# Designing a minibinder for 2,4-dienoyl-CoA reductase

The target is 2,4-dienoyl-CoA reductase [(3E)-enoyl-CoA-producing] from commelinids.

Target sequence: MATESPFRADVLKGKAALVTGGGSGICFEIAAQLARHGAHVAIMGRRREVLDKAVAALRSEGLRAVGFQGDVRNQEDAARVLASTVEHFGKLDILVNGAAGNFLASPEDLTPKGFRTGA

Starting binder sequence: MKIIITVDGDEAIQEIKTKDGVHRFRYDLRDDPRKVIRNMIEKFLEFLAKNGDENIEIDLIDLSER

Modelled complex:
Amino acid sequence: MATESPFRADVLKGKAALVTGGGSGICFEIAAQLARHGAHVAIMGRRREVLDKAVAALRSEGLRAVGFQGDVRNQEDAARVLASTVEHFGKLDILVNGAAGNFLASPEDLTPKGFRTGA
Amino acid sequence: MKIIITVDGDEAIQEIKTKDGVHRFRYDLRDDPRKVIRNMIEKFLEFLAKNGDENIEIDLIDLSER
Repeated sequence: MATESPFRADVLKGKAALVTGGGSGICFEIAAQLARHGAHVAIMGRRREVLDKAVAALRSEGLRAVGFQGDVRNQEDAARVLASTVEHFGKLDILVNGAAGNFLASPEDLTPKGFRTGA
Repeated sequence: MKIIITVDGDEAIQEIKTKDGVHRFRYDLRDDPRKVIRNMIEKFLEFLAKNGDENIEIDLIDLSER
């Protein structure tokens, strides 16, 4: 029953999202909520064990999730993960930057060129 | 559409920037963090339905761990 949300469970059907910082509880919950509303979600994370557990948790709920290992601070990793996400889904509509406020890049500089490294 | 979610302890501020301006919403994370995050996503969906934006960007800034 989806009465706690004013939106249908498939309102994001056809949308593709990339969520960076997938080890964060808030970022994980954002990914889960996007997926519960119909989005296809890719999670980017540096630590394979954390990433795999997060993806498995989403999939155990019947949600559509994939994981791409990479360090968002590494330009080559960020470019590769972004390209892999687009190749996997065919598009990217939503970018969730879970590392934006830590030390890496200004949020205003996020573009398809990906995750800028201010450090 | 640009959305900035700033978390500082038990408080979160969601700032939604659209063509019409900047809209701010405050949340208390003490009661049920998962419900709060759901509410944040529902608010985002409300603006998405009205604006129909592409290239949606959501930035999370967590000051709790600074």

All structures and effects on binding described here come from computational prediction, not laboratory measurement.

## Variant 1

Q: What does I41E+E46A+L48M do to the starting binder?

A: The modelled interface deteriorates sharply, and the starting design stays. Originally, the binder's helix rests I41 against target Q33, while E46 and L48 graze target F7 and L12. The variant cannot be placed reliably. Putting a charge at the interface at position 41 may be costly, but no substitution is isolated.

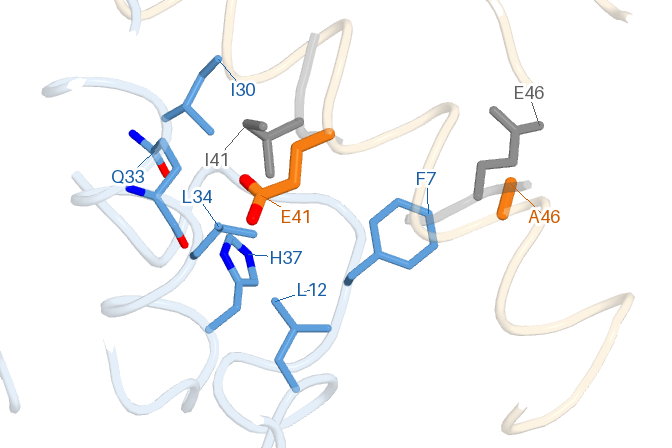
I41E+E46A near target F7, Q33 and H37, with old side chains gray, new ones orange and target residues blue. Each close-up shows one of several predicted models, with close polar atoms joined by dashes; the text goes by what most predictions agree on, which may be fewer bonds.

## Variant 2

Q: How does P33M+R34E+I37V fare?

A: Predicted affinity increases, making this the best design so far. In the binder's helix, M33 reaches target I26 and E29, where proline made no lasting contact. V37 keeps target I26, E29 and I30 and adds Q33. E34 forms a salt bridge with target R36, despite lying near the like-charged target E29. Elsewhere, binder D53 pairs with target K15. Both added nonpolar contact and charge pairing could contribute.

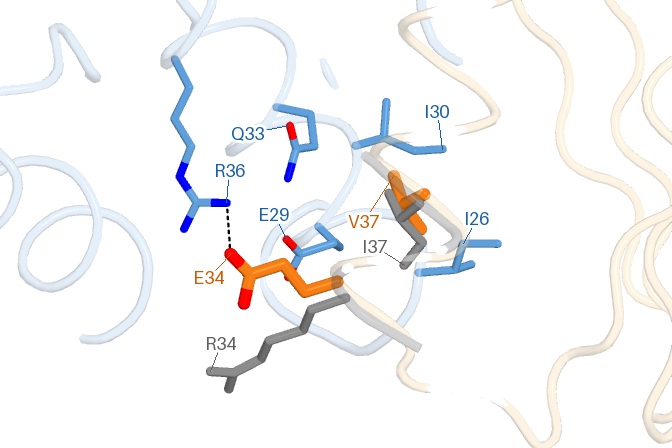
I37V+R34E among target I26, E29, I30, Q33 and R36.

## Variant 3

Q: What follows from R38S+I41N?

A: The predicted effect is neutral, and neither substitution is kept. Shortening helix residue 38 nearly removes its contact with target Q33. N41 still meets Q33 and adds a hydrogen bond to target H37, while binder F44 settles against target L34. These gains may offset the loss.

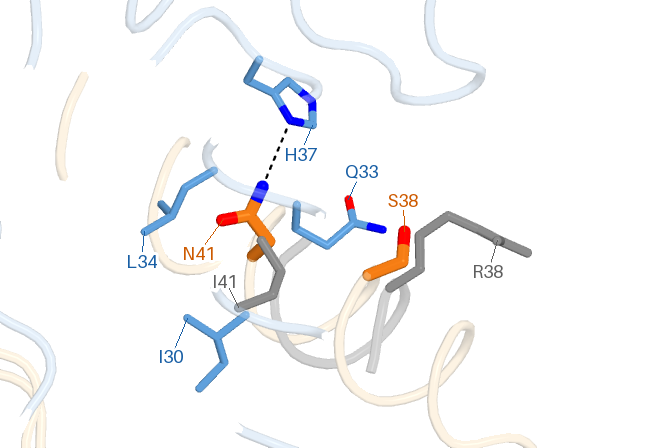
I41N+R38S beside target Q33, L34 and H37.

## Variant 4

Q: How does the calculation treat R38M+D53L+I56M?

A: It disfavors the variant, which is dropped. M38 extends from target Q33 to S5 and H37. On the binder's fourth strand, M56 retains backbone hydrogen bonds to target D93 and L95 and contact with I94. Loop residue L53 still touches target K15 but cannot form aspartate's salt bridge. That loss, or methionine's weaker preference for strands, may explain the decline.

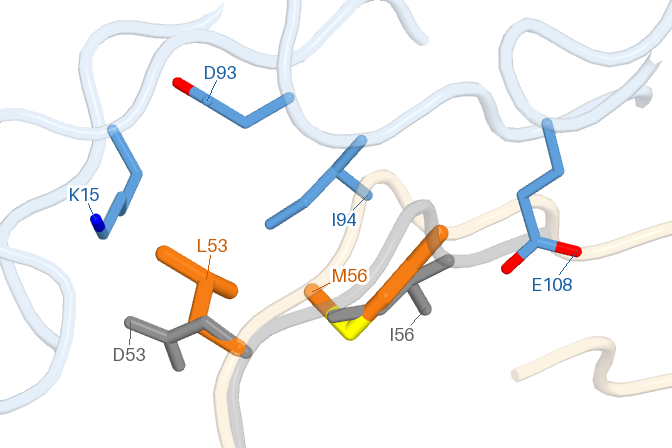
I56M+D53L with target K15, D93 and I94.

## Variant 5

Q: What happens with E57L+I58L in the fourth strand?

A: Predicted affinity holds level, so the best design so far stands. L57 trades a hydrogen bond to target N97 for nonpolar contact with target L95, and binder D59 loses its packing against N97. L58 preserves the backbone bonds to L95 and N97 and contact with target V96, suggesting that either isomer fits.

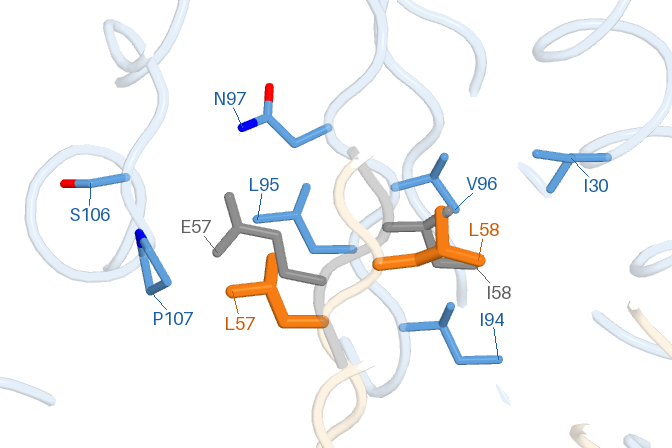
I58L+E57L along target L95, V96 and N97.

## Variant 6

Q: What is the effect of L45Q+D59T?

A: The modelled interface is about as good as before, and the pair is not adopted. Helix residue Q45 keeps leucine's contacts with target V11, L12 and H37 and hydrogen-bonds to the backbone of target A9. Binder I41, F44 and L48 also gain contacts. Possibly cancelling this, T59 gives up aspartate's hydrogen bond to target N97 and its contact with A100.

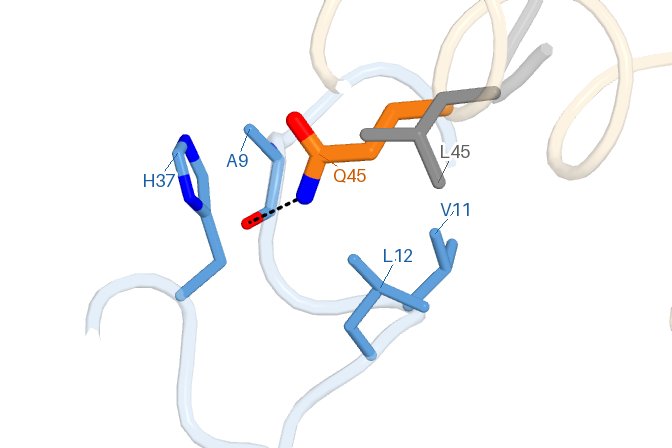
L45Q near target A9, V11, L12 and H37.

## Variant 7

Q: Where does I5V+V37F lead?

A: Predicted affinity decreases steeply, and the variant is discarded. F37 touches target I26 and E29 but loses valine's contacts with I30 and Q33, and binder E34 stops packing against E29. In the first strand, V5 loses a faint contact with target I30. The ring at 37 is probably too bulky to let the helices sit together, though it is not tested alone.

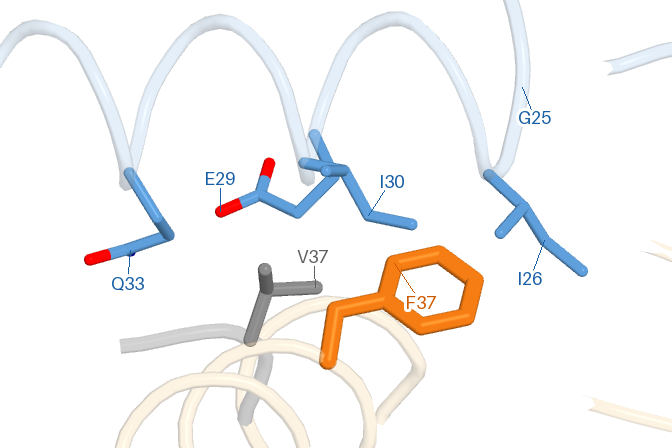
V37F facing target I26, E29, I30 and Q33.

## Variant 8

Q: How does E34R+I41L+D59T compare?

A: The predicted effect is negative, so none is retained. L41 adds target H37 to its Q33 contact, while T59 again lacks the hydrogen bond to target N97. R34 still lies against target E29 but forfeits the salt bridge to R36. Since D59T also appears in a neutral variant, the charge reversal is a plausible cause.

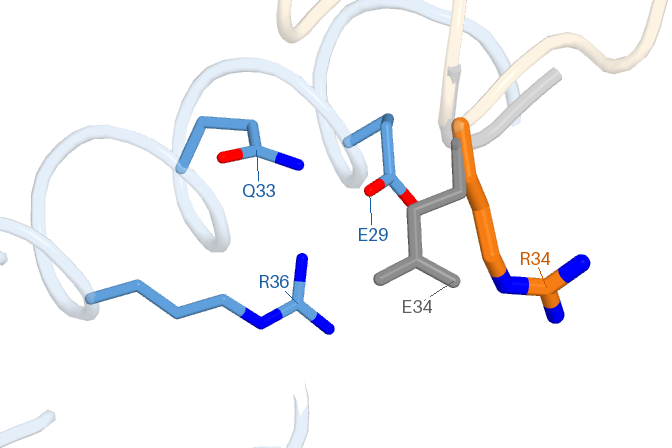
E34R beside target E29, Q33 and R36.

## Variant 9

Q: What comes of E57V+L60V?

A: The modelled interface improves, and this becomes the best design so far. V60 shifts its side-chain contact from target I26 to C27 while keeping its backbone bond to N97. V57 gives up glutamate's hydrogen bond and only brushes target L95 and N97, and binder D59 loses packing against N97. The contacts show no obvious gain, but β-branched valine favors strands and may steady this one against the target's.

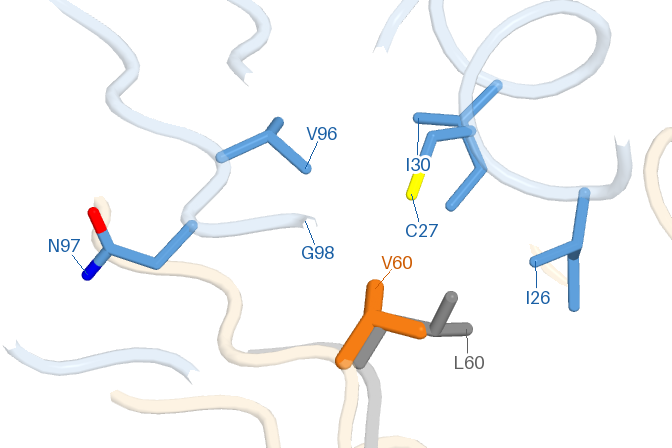
L60V among target I26, C27, V96 and N97.

## Variant 10

Q: What does I41P+L45A+D59T do?

A: It is strongly disfavored by the calculation and set aside. Beforehand, binder I41 contacts target Q33 and L34, L45 covers target V11, L12 and H37, and D59 hydrogen-bonds to target N97. Afterwards, no dependable binding arrangement emerges. Proline probably disrupts the helix, and alanine offers little surface to replace leucine's.

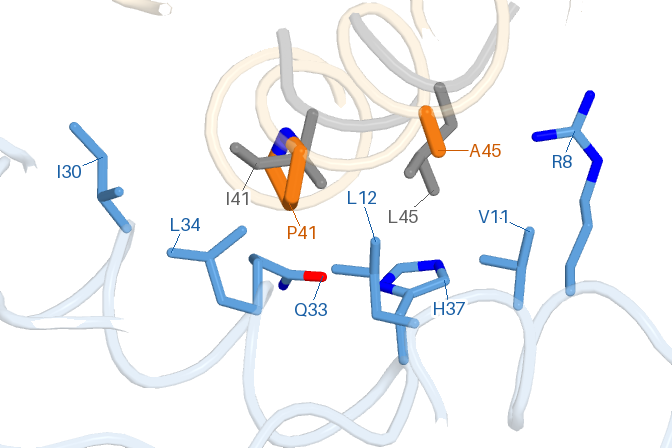
L45A+I41P laid onto the earlier design's pose, near target V11, L12, Q33 and H37.

## Variant 11

Q: What results from I41S+L45Y+L48V in the helix?

A: Predicted affinity decreases, leaving the best design so far in place. Y45 keeps target V11, L12 and H37 and adds hydrogen bonds to H37 and the Q33 backbone. V48, like leucine, makes only glancing contact. S41 loses target L34 and scarcely reaches Q33, so the new bonds may not repay the packing lost there.

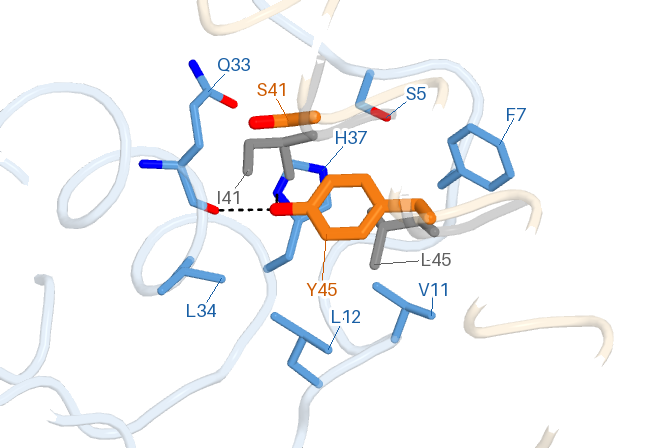
L45Y+I41S with target V11, L12, Q33, L34 and H37.

## Variant 12

Q: How is R30K+L45I+N55H judged?

A: The predicted effect is negligible, and nothing carries forward. Binder loop residue 30 stays clear of the target either way. I45 adds target F7 to leucine's contacts, and binder F44 meets target I94. On the fourth strand, H55 skims target D93 and P107, much as asparagine skims L92 and D93. The extra contacts bring no evident benefit.

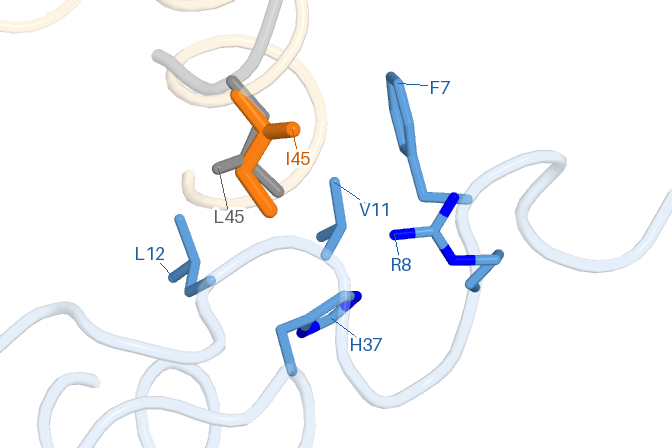
L45I near target F7, V11, L12 and H37.

## Variant 13

Q: What about M40F+V60A?

A: The modelled interface deteriorates greatly, and the pair is rejected. Helix residue F40 touches target I26, as methionine does. A60 keeps the backbone bond to target N97 but no longer reaches C27. Binder E46 and V57 gain contacts with target F7 and L110, respectively. A gap left by alanine could outweigh these, as could crowding by the rigid ring at 40.

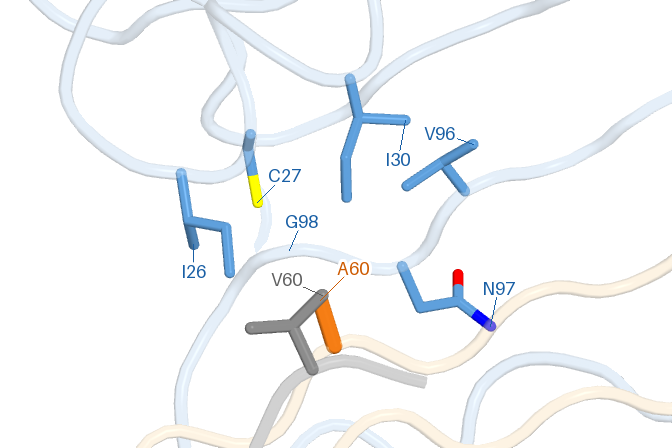
V60A beside target I26, C27, V96 and N97.

## Variant 14

Q: What difference does E54R+D59N make?

A: Predicted affinity is essentially unchanged, so the variant is not taken up. Loop residue R54 just reaches target D93, where glutamate has no lasting contact. N59 preserves the hydrogen bond to target N97, suggesting that this bond needs no negative charge.

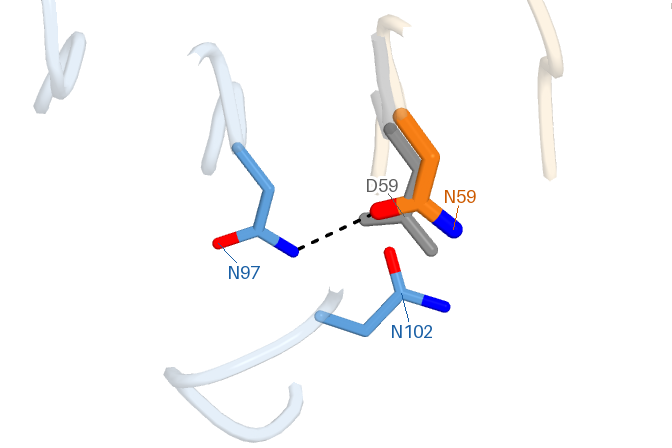
D59N with target N97 and N102.

## Variant 15

Q: How does L45I+I56L perform?

A: The calculation disfavors it, and both leucine 45 and isoleucine 56 stay. I45 gains target F7 but loses L12, while binder F44 gains target L34. L56 retains the backbone bonds to target D93 and L95 and contact with I94. Moving the side-chain branches may subtly worsen the fit, although these contacts do not settle the cause.

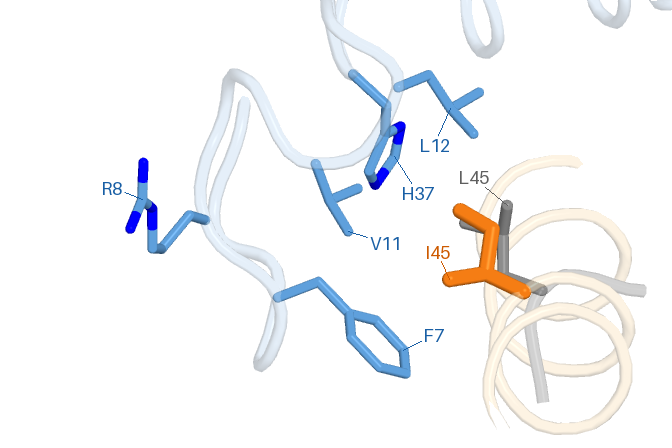
L45I facing target F7, V11, L12 and H37.

## Variant 16

Q: What does E54K+N55H bring?

A: The predicted effect is positive, giving a new best design so far. K54 lightly touches target D93. H55 leaves asparagine's faint contacts to lie against target L110 and T111 and hydrogen-bond to the L110 backbone. Binder K2 gains a hydrogen bond to the target A105 backbone, and binder V57 meets target S106. N55H lacks its new bond in neutral variant 12, so the benefit may depend on the pairing.

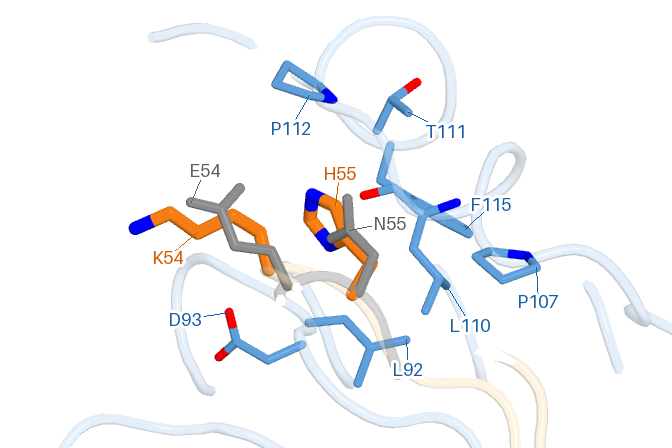
N55H+E54K near target D93, L110 and T111.

## Variant 17

Q: What is the outcome of R30K+F44A+I56L?

A: The modelled interface neither improves nor deteriorates appreciably, and the variant is left behind. Binder K30 remains away from the target, A44 sheds light contacts with target L34 and I94, and L56 keeps the strand pairing. Binder H55 gains target D93, while K2 loses its hydrogen bond and L45 loses target V11. The ring at 44 appears dispensable here.

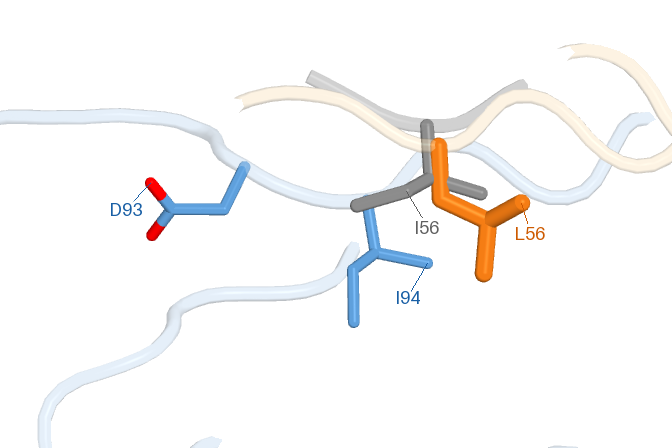
I56L beside target D93 and I94.

## Variant 18

Q: How does L45I+I56L+S64N turn out?

A: Predicted affinity decreases, so the substitutions are dropped. I45 and L56 keep their predecessors' target partners, binder loop residue 64 stays out of the interface, and binder E42 gains a hydrogen bond to target H37. The contacts do not explain the decline, but it echoes variant 15, which shares L45I+I56L.

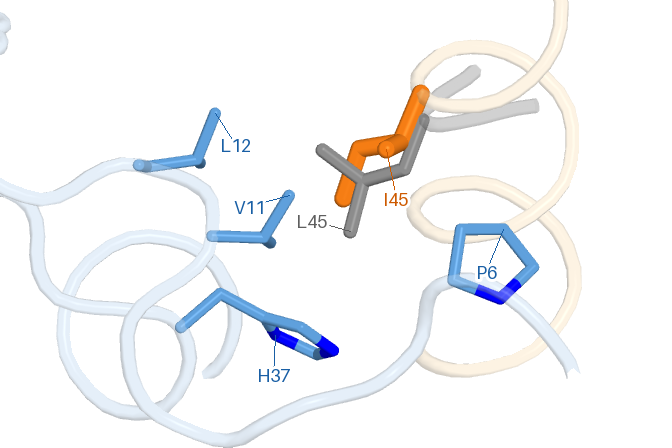
L45I among target P6, V11, L12 and H37.

## Variant 19

Q: What happens with E15D+L45I?

A: The calculation shows no clear preference, and the best design so far remains. Binder residue 15, in the second strand, has no lasting target contact in either form. I45 adds target F7 and binder F44 meets target I94, but binder K2 loses its bond to target A105. L45I again seems tolerated when I56 is retained.

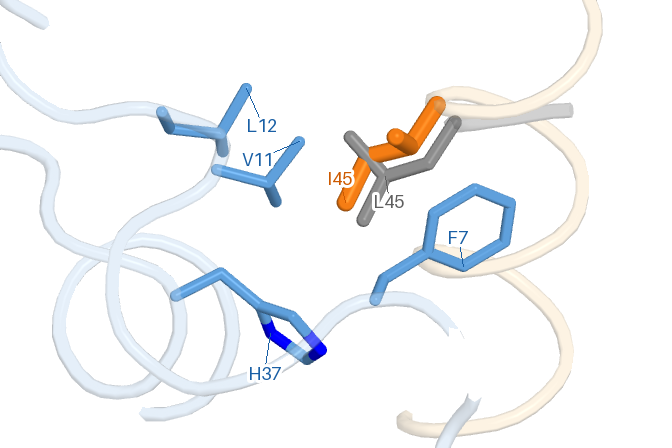
L45I with target F7, V11, L12 and H37.

## The final design

Variant 16 is the best overall, carrying P33M+R34E+I37V+E54K+N55H+E57V+L60V. Its interface is confidently modelled, and its predicted affinity is far above the starting binder's.

Final binder sequence: MKIIITVDGDEAIQEIKTKDGVHRFRYDLRDDMEKVVRNMIEKFLEFLAKNGDKHIVIDVIDLSER

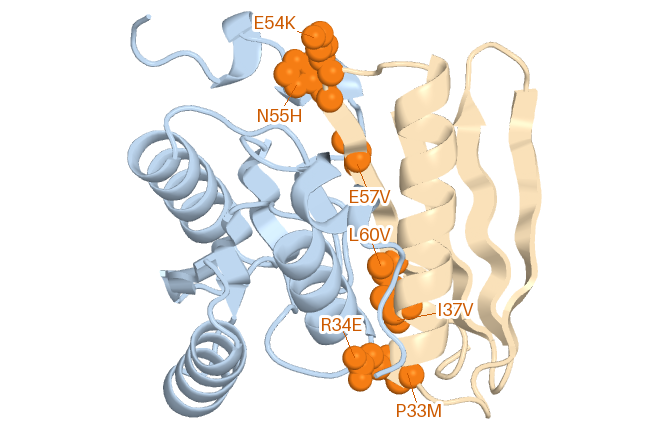
The whole final complex, with the target pale blue, the binder pale orange and side chains that differ from the start as orange spheres.

## What this target wants from a binder

The predictions favor a strand that pairs with the target's backbone at D93, L95 and N97 through binder positions 56, 58 and 60. Branched nonpolar side chains suit it: isoleucine at 56, valine at 57, isoleucine or leucine at 58, and valine at 60 against target C27. Aspartate or asparagine at 59 can hydrogen-bond to target N97. Histidine at 55, alongside lysine at 54, extends the interface to target L110 and T111.

They also favor a helix lying along target I26, E29, I30 and Q33, with methionine at binder positions 33 and 40, compact valine at 37, and glutamate at 34 to pair with target R36. Isoleucine at 41 meets target Q33, and leucine at 45 covers target V11, L12 and H37. Neutral amides appear tolerated at both.

The calculation disfavors variants with phenylalanine at 37 or 40, glutamate, proline or serine at 41, alanine at 45 or 60, a return to arginine at 34, or L45I together with I56L. Every variant combines substitutions, so these individual preferences remain inferences.